Substitutions in a nanobody designed against a Clostridium DUF6673 protein

The target was a DUF6673 domain-containing protein from Clostridium, or possibly one domain of it: MIKINGVEFEFDPFDADEVEKGEKELEKVARKLENPPKNLKSKSESIRYTVKCVGDFLNAVLGEDAAEKVFKGKANFRIAMKAFIEMKEEMVKQDIELEKYMENKLGKYSPNRLERRKNNFNKNKRR

The starting binder was this nanobody (VHH), numbered sequentially along its chain: EVQLVESGGGLVQAGGSLRLSCAASGFIFDLSLGYWYRQAPGKEREWVAAILTSGSTLYADSVKGRFTISRDNSKNTVYLQMNSLKPEDTAVYYCNVDAFTGNFTPRNYWGQGTQVTVSS

Predicted structure:
């Protein structure tokens, strides 16, 4: 269970397919937010684009109703930013929980998951 | 425009303490995730601590109970208080943040690092 803007969703951090999808969709939405259409003419259009991108991300990862539940009918930029960063937070928490579980049960686990995710997040980068 | 500047590293005897600071600018700090990582010579960079937007903190088992991550939103700064230092804590320590910039782009940023050396 994870919580986004006060709404609970099912997400299994031990399921490889759910984890992989979460990672791929996060990279996808970050790229879309980094490269908005050049023809957005107003703050309102920019806000709606951001809300759409984050909403599509939430729907892809958490289920087709997720955006509606999180945004509650408001194309609100602050809700979009908060939802994105909270999803990132939940993925960080889940990576740490998985590492601890694996170390406790199997005695060893690779500690590079958080760094790998950050590197993927910045993939079209500049550094 | 985003900048992360670490400070507070240095040479300290085993059992000693250091406080690292990471001064940040150019992004929405109160919606950021703060992290510390470290890299010892010849080893992979490893995660040390995280501080969430709520203020909740998470630690690698190797530092839990000895290190404390904190943040001061009024100063746009993330801290790492390191107590009971051991020679194996010797590494370059990096500040890292997940944040939004002024053009609404979510980005991850690294500082340049600050050296911590713990002598026996």
């Amino acid at each position: 269970m994870i919580k986004i803007n006060g709404v609970e969703f099912e997400f299994d951090p031990f399921d490889a397919d759910e984890v992989e999808k979460g990672e791929k969709e996060l990279e996808k939405v970050a790229r879309k937010l980094e490269n908005p259409p050049k023809n957005l003419k107003s703050k309102s259009e920019s806000i709606r684009y951001t809300v759409k991108c984050v909403g599509d991300f939430l729907n892809a990862v958490l289920g087709e109703d997720a955006a509606e539940k999180v945004f509650k009918g408001k194309a609100n930029f602050r809700i979009a930013m908060k939802a994105f960063i909270e999803m990132k937070e939940e993925m960080v928490k889940q990576d740490i929980e998985l590492e601890k579980y694996m170390e406790n049960k199997l005695g060893k686990y690779s500690p590079n998951r958080l760094e790998r995710r950050k590197n993927n997040f910045n993939k079209n980068k500049r550094r | 425009e985003v900048q992360l500047v670490e400070s507070g590293g240095g040479l300290v005897q085993a059992g000693g303490s250091l406080r690292l600071s990471c001064a940040a600018s150019g992004f929405i700090f109160d919606l950021s995730l703060g992290y510390w990582y470290r890299q010892a010579p010849g080893k992979e960079r490893e995660w040390v601590a995280a501080i969430l937007t709520s203020g909740s903190t998470l630690y690698a088992d190797s530092v839990k109970g000895r290190f404390t991550i904190s943040r001061d939103n009024s100063k746009n700064t993330v801290y790492l208080q390191m107590n009971s230092l051991k020679p194996e804590d010797t590494a370059v320590y990096y500040c890292n943040v997940d944040a939004f910039t002024g053009n609404f782009t979510p980005r991850n940023y690294w500082g340049q690092g600050t050296q911590v050396t713990v002598s026996s």

All structures and effects on binding described here were predicted by computation, not measured.

The first mutant changed binder Pro106 to Tyr in CDR3, and the modelled interaction got stronger. Proline had rested against target Leu33, Phe84 and Phe121. Tyrosine kept the first two contacts, formed a backbone hydrogen bond with target Leu33, and both touched and hydrogen-bonded to target Lys88. A large ring with a polar tip probably suited this partly hydrophobic, partly charged site, although the binder also shifted. The substitution was carried forward.

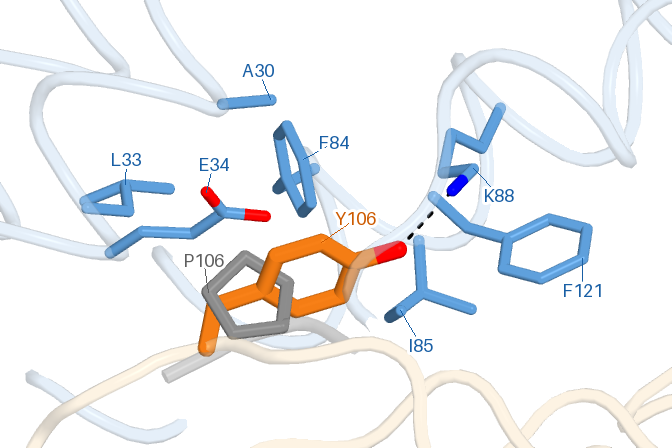
Pro106 to Tyr near target Leu33, Phe84, Lys88 and Phe121, with the old side chain gray, the new one orange and target residues blue. Throughout, dashed lines are the polar contacts of just the one model drawn; the text follows the consensus of the predictions, so the two can differ.

Changing Phe100 to Ser, also in CDR3, was expected to hurt relative to the best design so far. The ring had contacted a hydrophobic patch made of target Leu33, Phe77, Met81, Phe84 and Ile85, of which serine reached only Phe77. A small polar side chain seemed unable to cover this surface, and phenylalanine stayed.

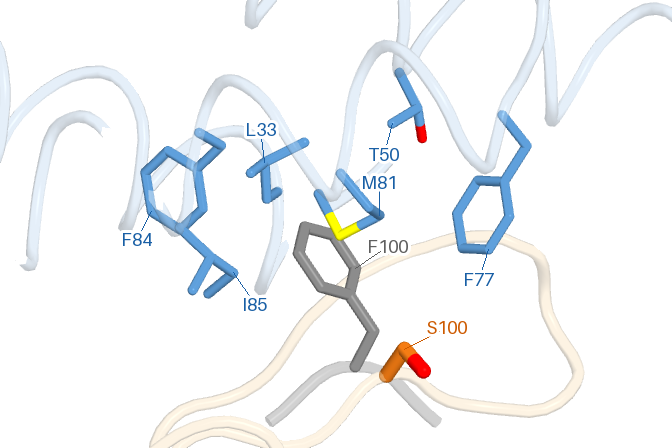
Phe100 to Ser among target Leu33, Phe77, Met81, Phe84 and Ile85.

With Leu52 to Ser in CDR2, the modelled interaction was essentially unchanged. Leucine had lain against target Glu89 and Lys93, while serine, in a shifted pose, touched only Glu89. Hydrophobic bulk apparently added little beside these charged residues. The substitution was not adopted.

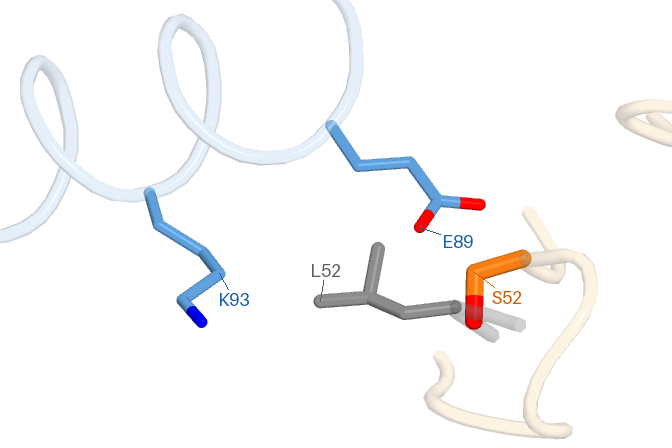
Leu52 to Ser beside target Glu89 and Lys93.

The next mutant took binder Tyr106 to Ser and weakened the modelled interaction. Serine still touched target Leu33 and Phe84, but lost the backbone hydrogen bond to the former and all contact with target Lys88. This suggested that a hydroxyl needed the reach of the ring to be useful here, and tyrosine was retained.

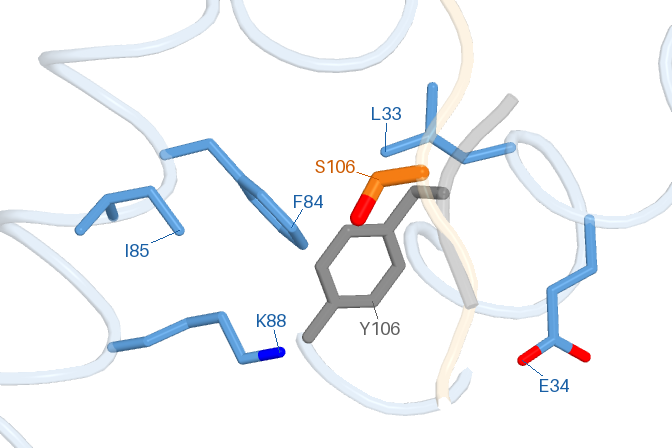
Tyr106 to Ser near target Leu33, Phe84 and Lys88.

In CDR1, binder Leu33 to Asn was expected to hurt and was not kept. Leucine had contacted target Ile85 and Glu89, one helical turn apart. The binder moved, and asparagine met only Glu89. Its amide, though similar in size, was probably a poorer partner for the nonpolar Ile85.

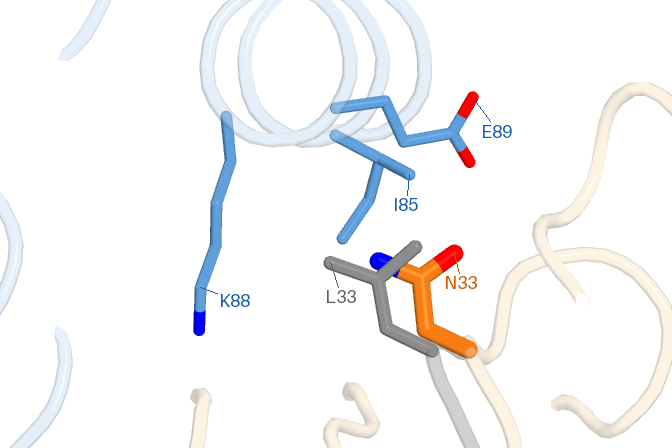
Binder Leu33 to Asn beside target Ile85, Lys88 and Glu89.

Another CDR1 substitution, Ile28 to Gly, made the modelled interaction weaker. Isoleucine had leaned on target Met81, whereas glycine, lacking a side chain, made no lasting contact, and the pose changed. The lost hydrophobic contact was a plausible cause. Isoleucine remained in place.

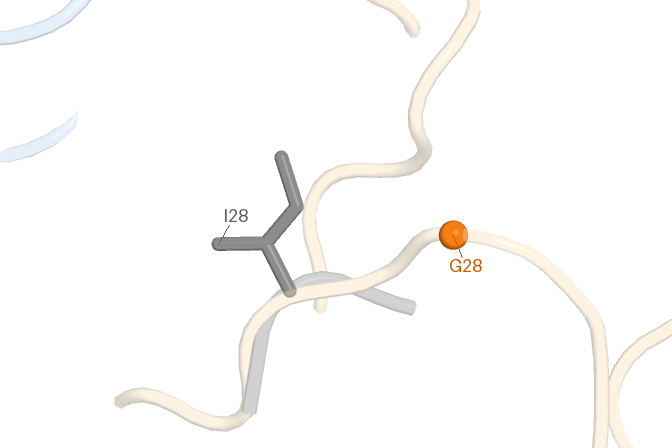
Ile28 to Gly, with the old binder superimposed on the new pose.

One mutant combined Ile28 to Pro in CDR1 with Thr105 to Ile and Tyr106 to Arg in CDR3, and its modelled interaction was much weaker. The binder shifted, and proline lost target Met81, while Ile105 touched target Glu34 as well as Pro36. Arginine kept target Leu33 and Phe84 and hydrogen-bonded to the backbone of target Ala30, but put a positive charge beside target Lys88. Repulsion and the loss at Met81 may both have contributed, though their effects could not be separated. All three substitutions were dropped.

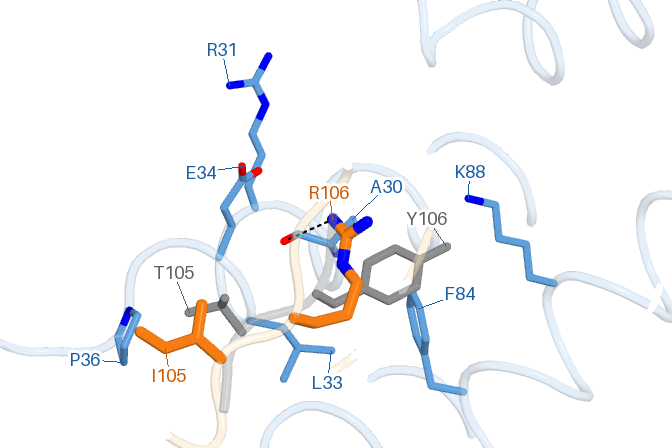
Tyr106 to Arg and Thr105 to Ile near target Ala30, Leu33, Glu34, Pro36, Phe84 and Lys88.

Binder Phe100 to Ile was expected to hurt. Isoleucine preserved the contacts with target Phe77 and Met81 but not those with target Leu33, Phe84 and Ile85, and binder Ile28 and Leu31 came away from Met81. Together with the serine mutant, this implied that the patch needed the breadth of a ring as well as hydrophobicity. The best design so far kept Phe100.

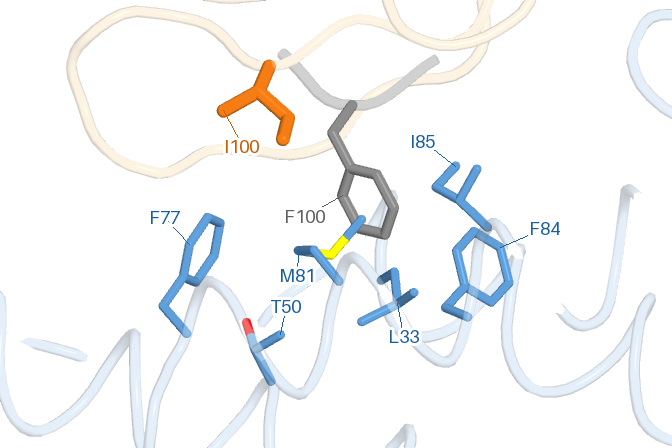
Phe100 to Ile among target Leu33, Phe77, Met81, Phe84 and Ile85.

Changing binder Ile28 to Asn weakened the modelled interaction, and the mutant was set aside. As with glycine, the pose moved and the residue no longer held target Met81. The agreement between two quite different replacements pointed to the value of a nonpolar side chain here.

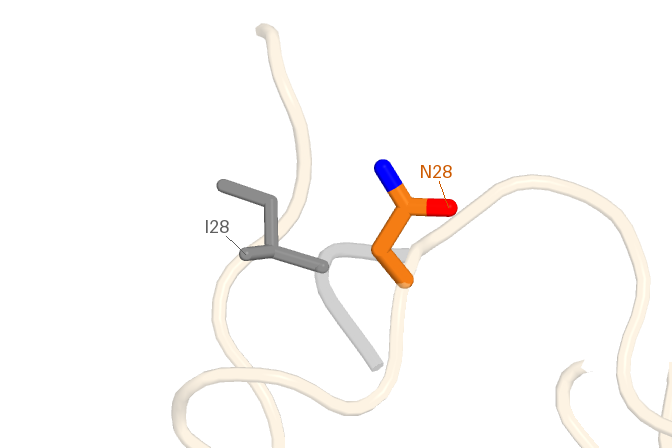
Ile28 to Asn, with the old binder overlaid on the new pose.

Leu31 to Phe in CDR1, Phe100 to Ile and Asn108 to Met in CDR3 were together expected to hurt considerably. Phe31 touched target Arg78 in place of Met81, and Ile100 retained only Met81 from the target's hydrophobic patch. Met108 just grazed target Glu34, where asparagine had had no stable partner. Phe100 to Ile had already been unfavorable alone, but the further loss could not be assigned to either companion. None was carried forward.

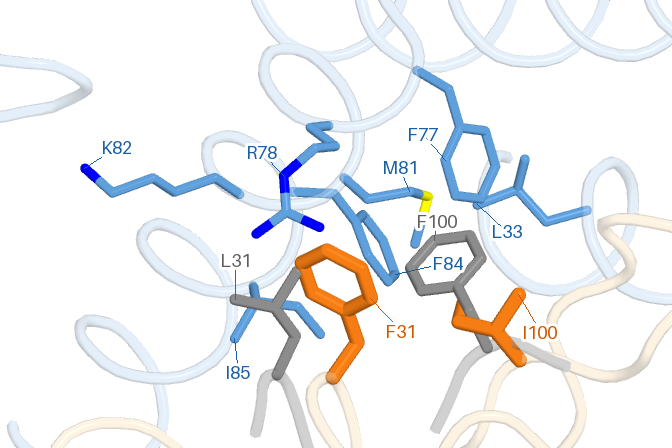
Phe100 to Ile and Leu31 to Phe near target Phe77, Arg78, Met81 and Phe84.

After Phe104 to Glu in CDR3, the modelled interaction got weaker. The ring had spanned target Lys43, Ser46, Ile47 and Phe77. Glutamate formed a salt bridge with Lys43 and still touched Phe77, but gave up the other two. The charge pair apparently did not repay the lost packing, so phenylalanine stayed.

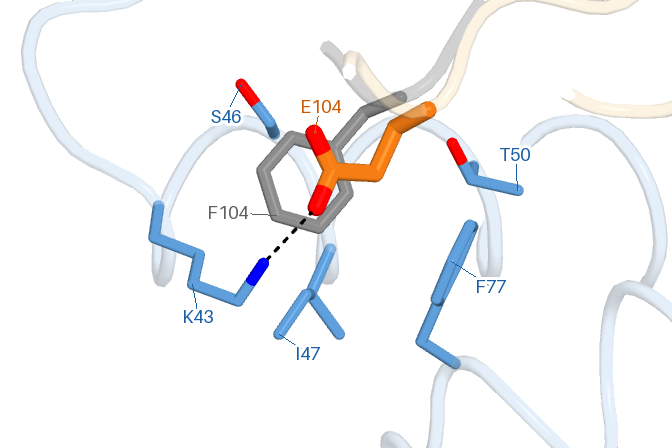
Phe104 to Glu beside target Lys43, Ser46, Ile47 and Phe77.

Ser54 to Asp in CDR2 was expected to help. Serine had only brushed target Glu89, whereas aspartate, with the binder repositioned, formed a salt bridge with target Lys93. That attraction presumably outweighed the nearby like charge of Glu89, and unlike binder position 104, this site had little packing of its own to lose. This mutant, carrying Tyr106 and Asp54, became the best design so far.

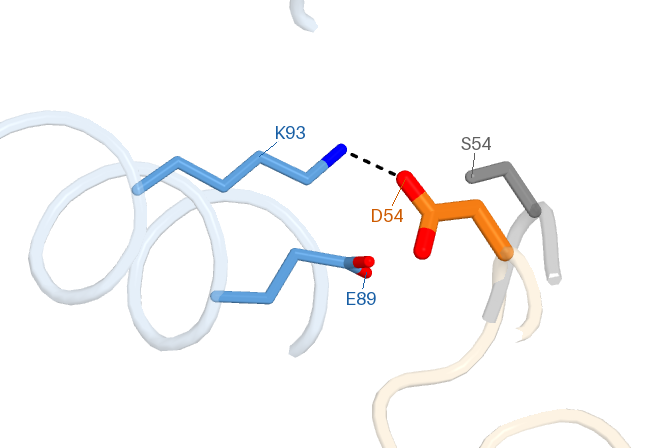
Ser54 to Asp beside target Glu89 and Lys93.

On that background, binder Tyr106 to Met made the modelled interaction far weaker. Tyrosine had by then been in contact with target Ala30, Leu33, Glu34 and Phe84. Methionine lay against target Leu33, Phe84 and Ile85, but made neither the backbone hydrogen bond nor the one to target Lys88. Hydrophobic contact alone seemed insufficient, and the substitution was discarded.

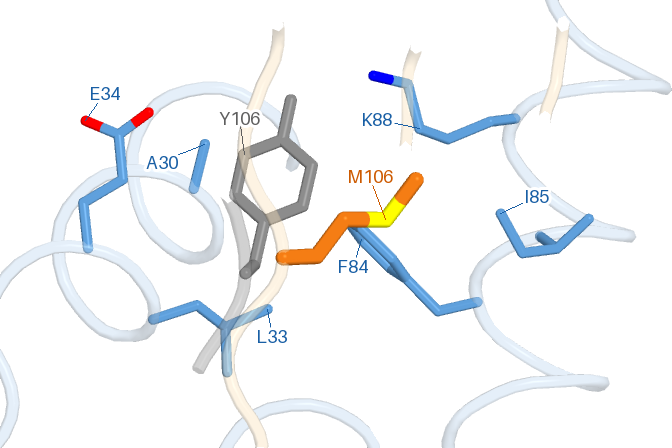
Tyr106 to Met among target Ala30, Leu33, Glu34, Phe84, Ile85 and Lys88.

Binder Tyr106 to Ser, now tested alongside Asp54, was expected to hurt badly. The pose shifted, both hydrogen bonds disappeared, and serine touched only target Phe84. As in the methionine mutant, binder Phe100 also lost target Leu33, hinting that tyrosine helped to seat the rest of the loop. Tyr106 was again retained.

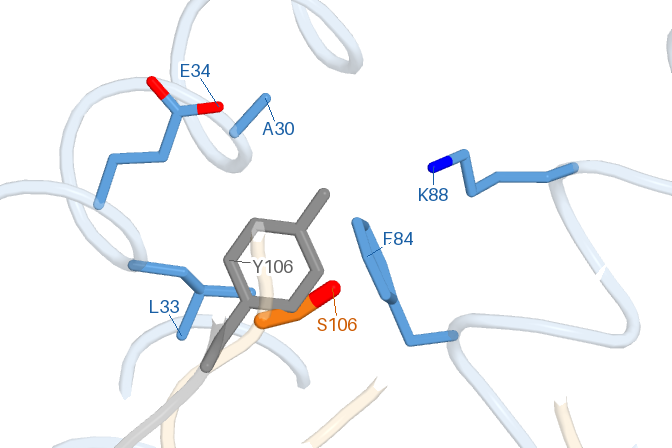
Tyr106 to Ser near target Ala30, Leu33, Glu34, Phe84 and Lys88.

A mutant joining Leu31 to Ser in CDR1 with Ala99 to Gly and Thr105 to Val in CDR3 strengthened the modelled interaction. Leucine had touched target Met81 and Lys82, and serine kept Met81 while hydrogen-bonding to Lys82. Valine added target Glu34 to the existing contact with target Pro36. Residue 99 scarcely met target Ile85 before or after, so its contacts explained nothing. Nearby, binder Ile28 gained target Phe77, and binder Phe100 traded target Ile85 for Thr50. No single substitution could be credited, and all three were kept.

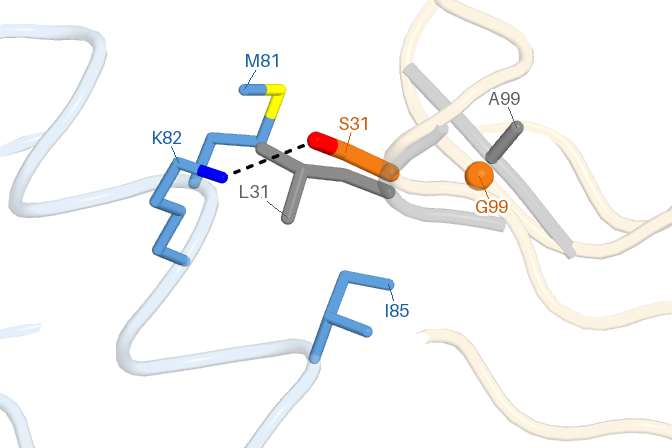
Leu31 to Ser and Ala99 to Gly near target Met81, Lys82 and Ile85.

The best design overall carried Leu31 to Ser, Ser54 to Asp, Ala99 to Gly, Thr105 to Val and Pro106 to Tyr. Its modelled interaction was far stronger than that of the starting nanobody, and its interface was predicted with confidence. Its sequence was: EVQLVESGGGLVQAGGSLRLSCAASGFIFDSSLGYWYRQAPGKEREWVAAILTDGSTLYADSVKGRFTISRDNSKNTVYLQMNSLKPEDTAVYYCNVDGFTGNFVYRNYWGQGTQVTVSS

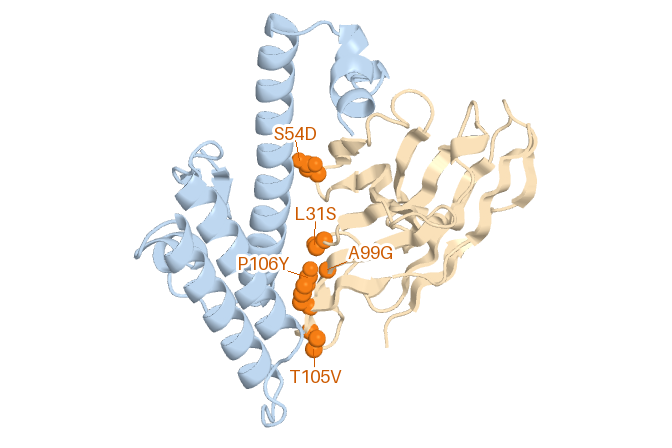
The final complex, with the target pale blue, the binder pale orange and side chains that differ from the start as orange spheres.

The predictions favored a binder with three aromatic CDR3 residues set against the target's helices. Phe100 covered the hydrophobic patch around target Phe77, Met81 and Phe84, and Phe104 extended that cover to target Ile47 and its neighbors. Tyr106 combined packing with hydrogen bonds to target Lys88 and the backbone of target Leu33. In CDR1, nonpolar Ile28 and Leu33 were preferred opposite target Met81 and Ile85, respectively. In CDR2, an acidic residue at 54 was favored for pairing with target Lys93, while position 52 tolerated either leucine or serine. Binder Ser31, Gly99 and Val105 were supported only as a group.

The predictions argued against replacing any of the three rings with the non-aromatic residues tried, even hydrophobic ones, and against giving up the nonpolar side chains at binder positions 28 and 33. They also cautioned, on the evidence of one combined mutant, against a positive charge beside target Lys88. A new salt bridge was expected to help where it replaced a marginal contact, but not where it cost aromatic packing.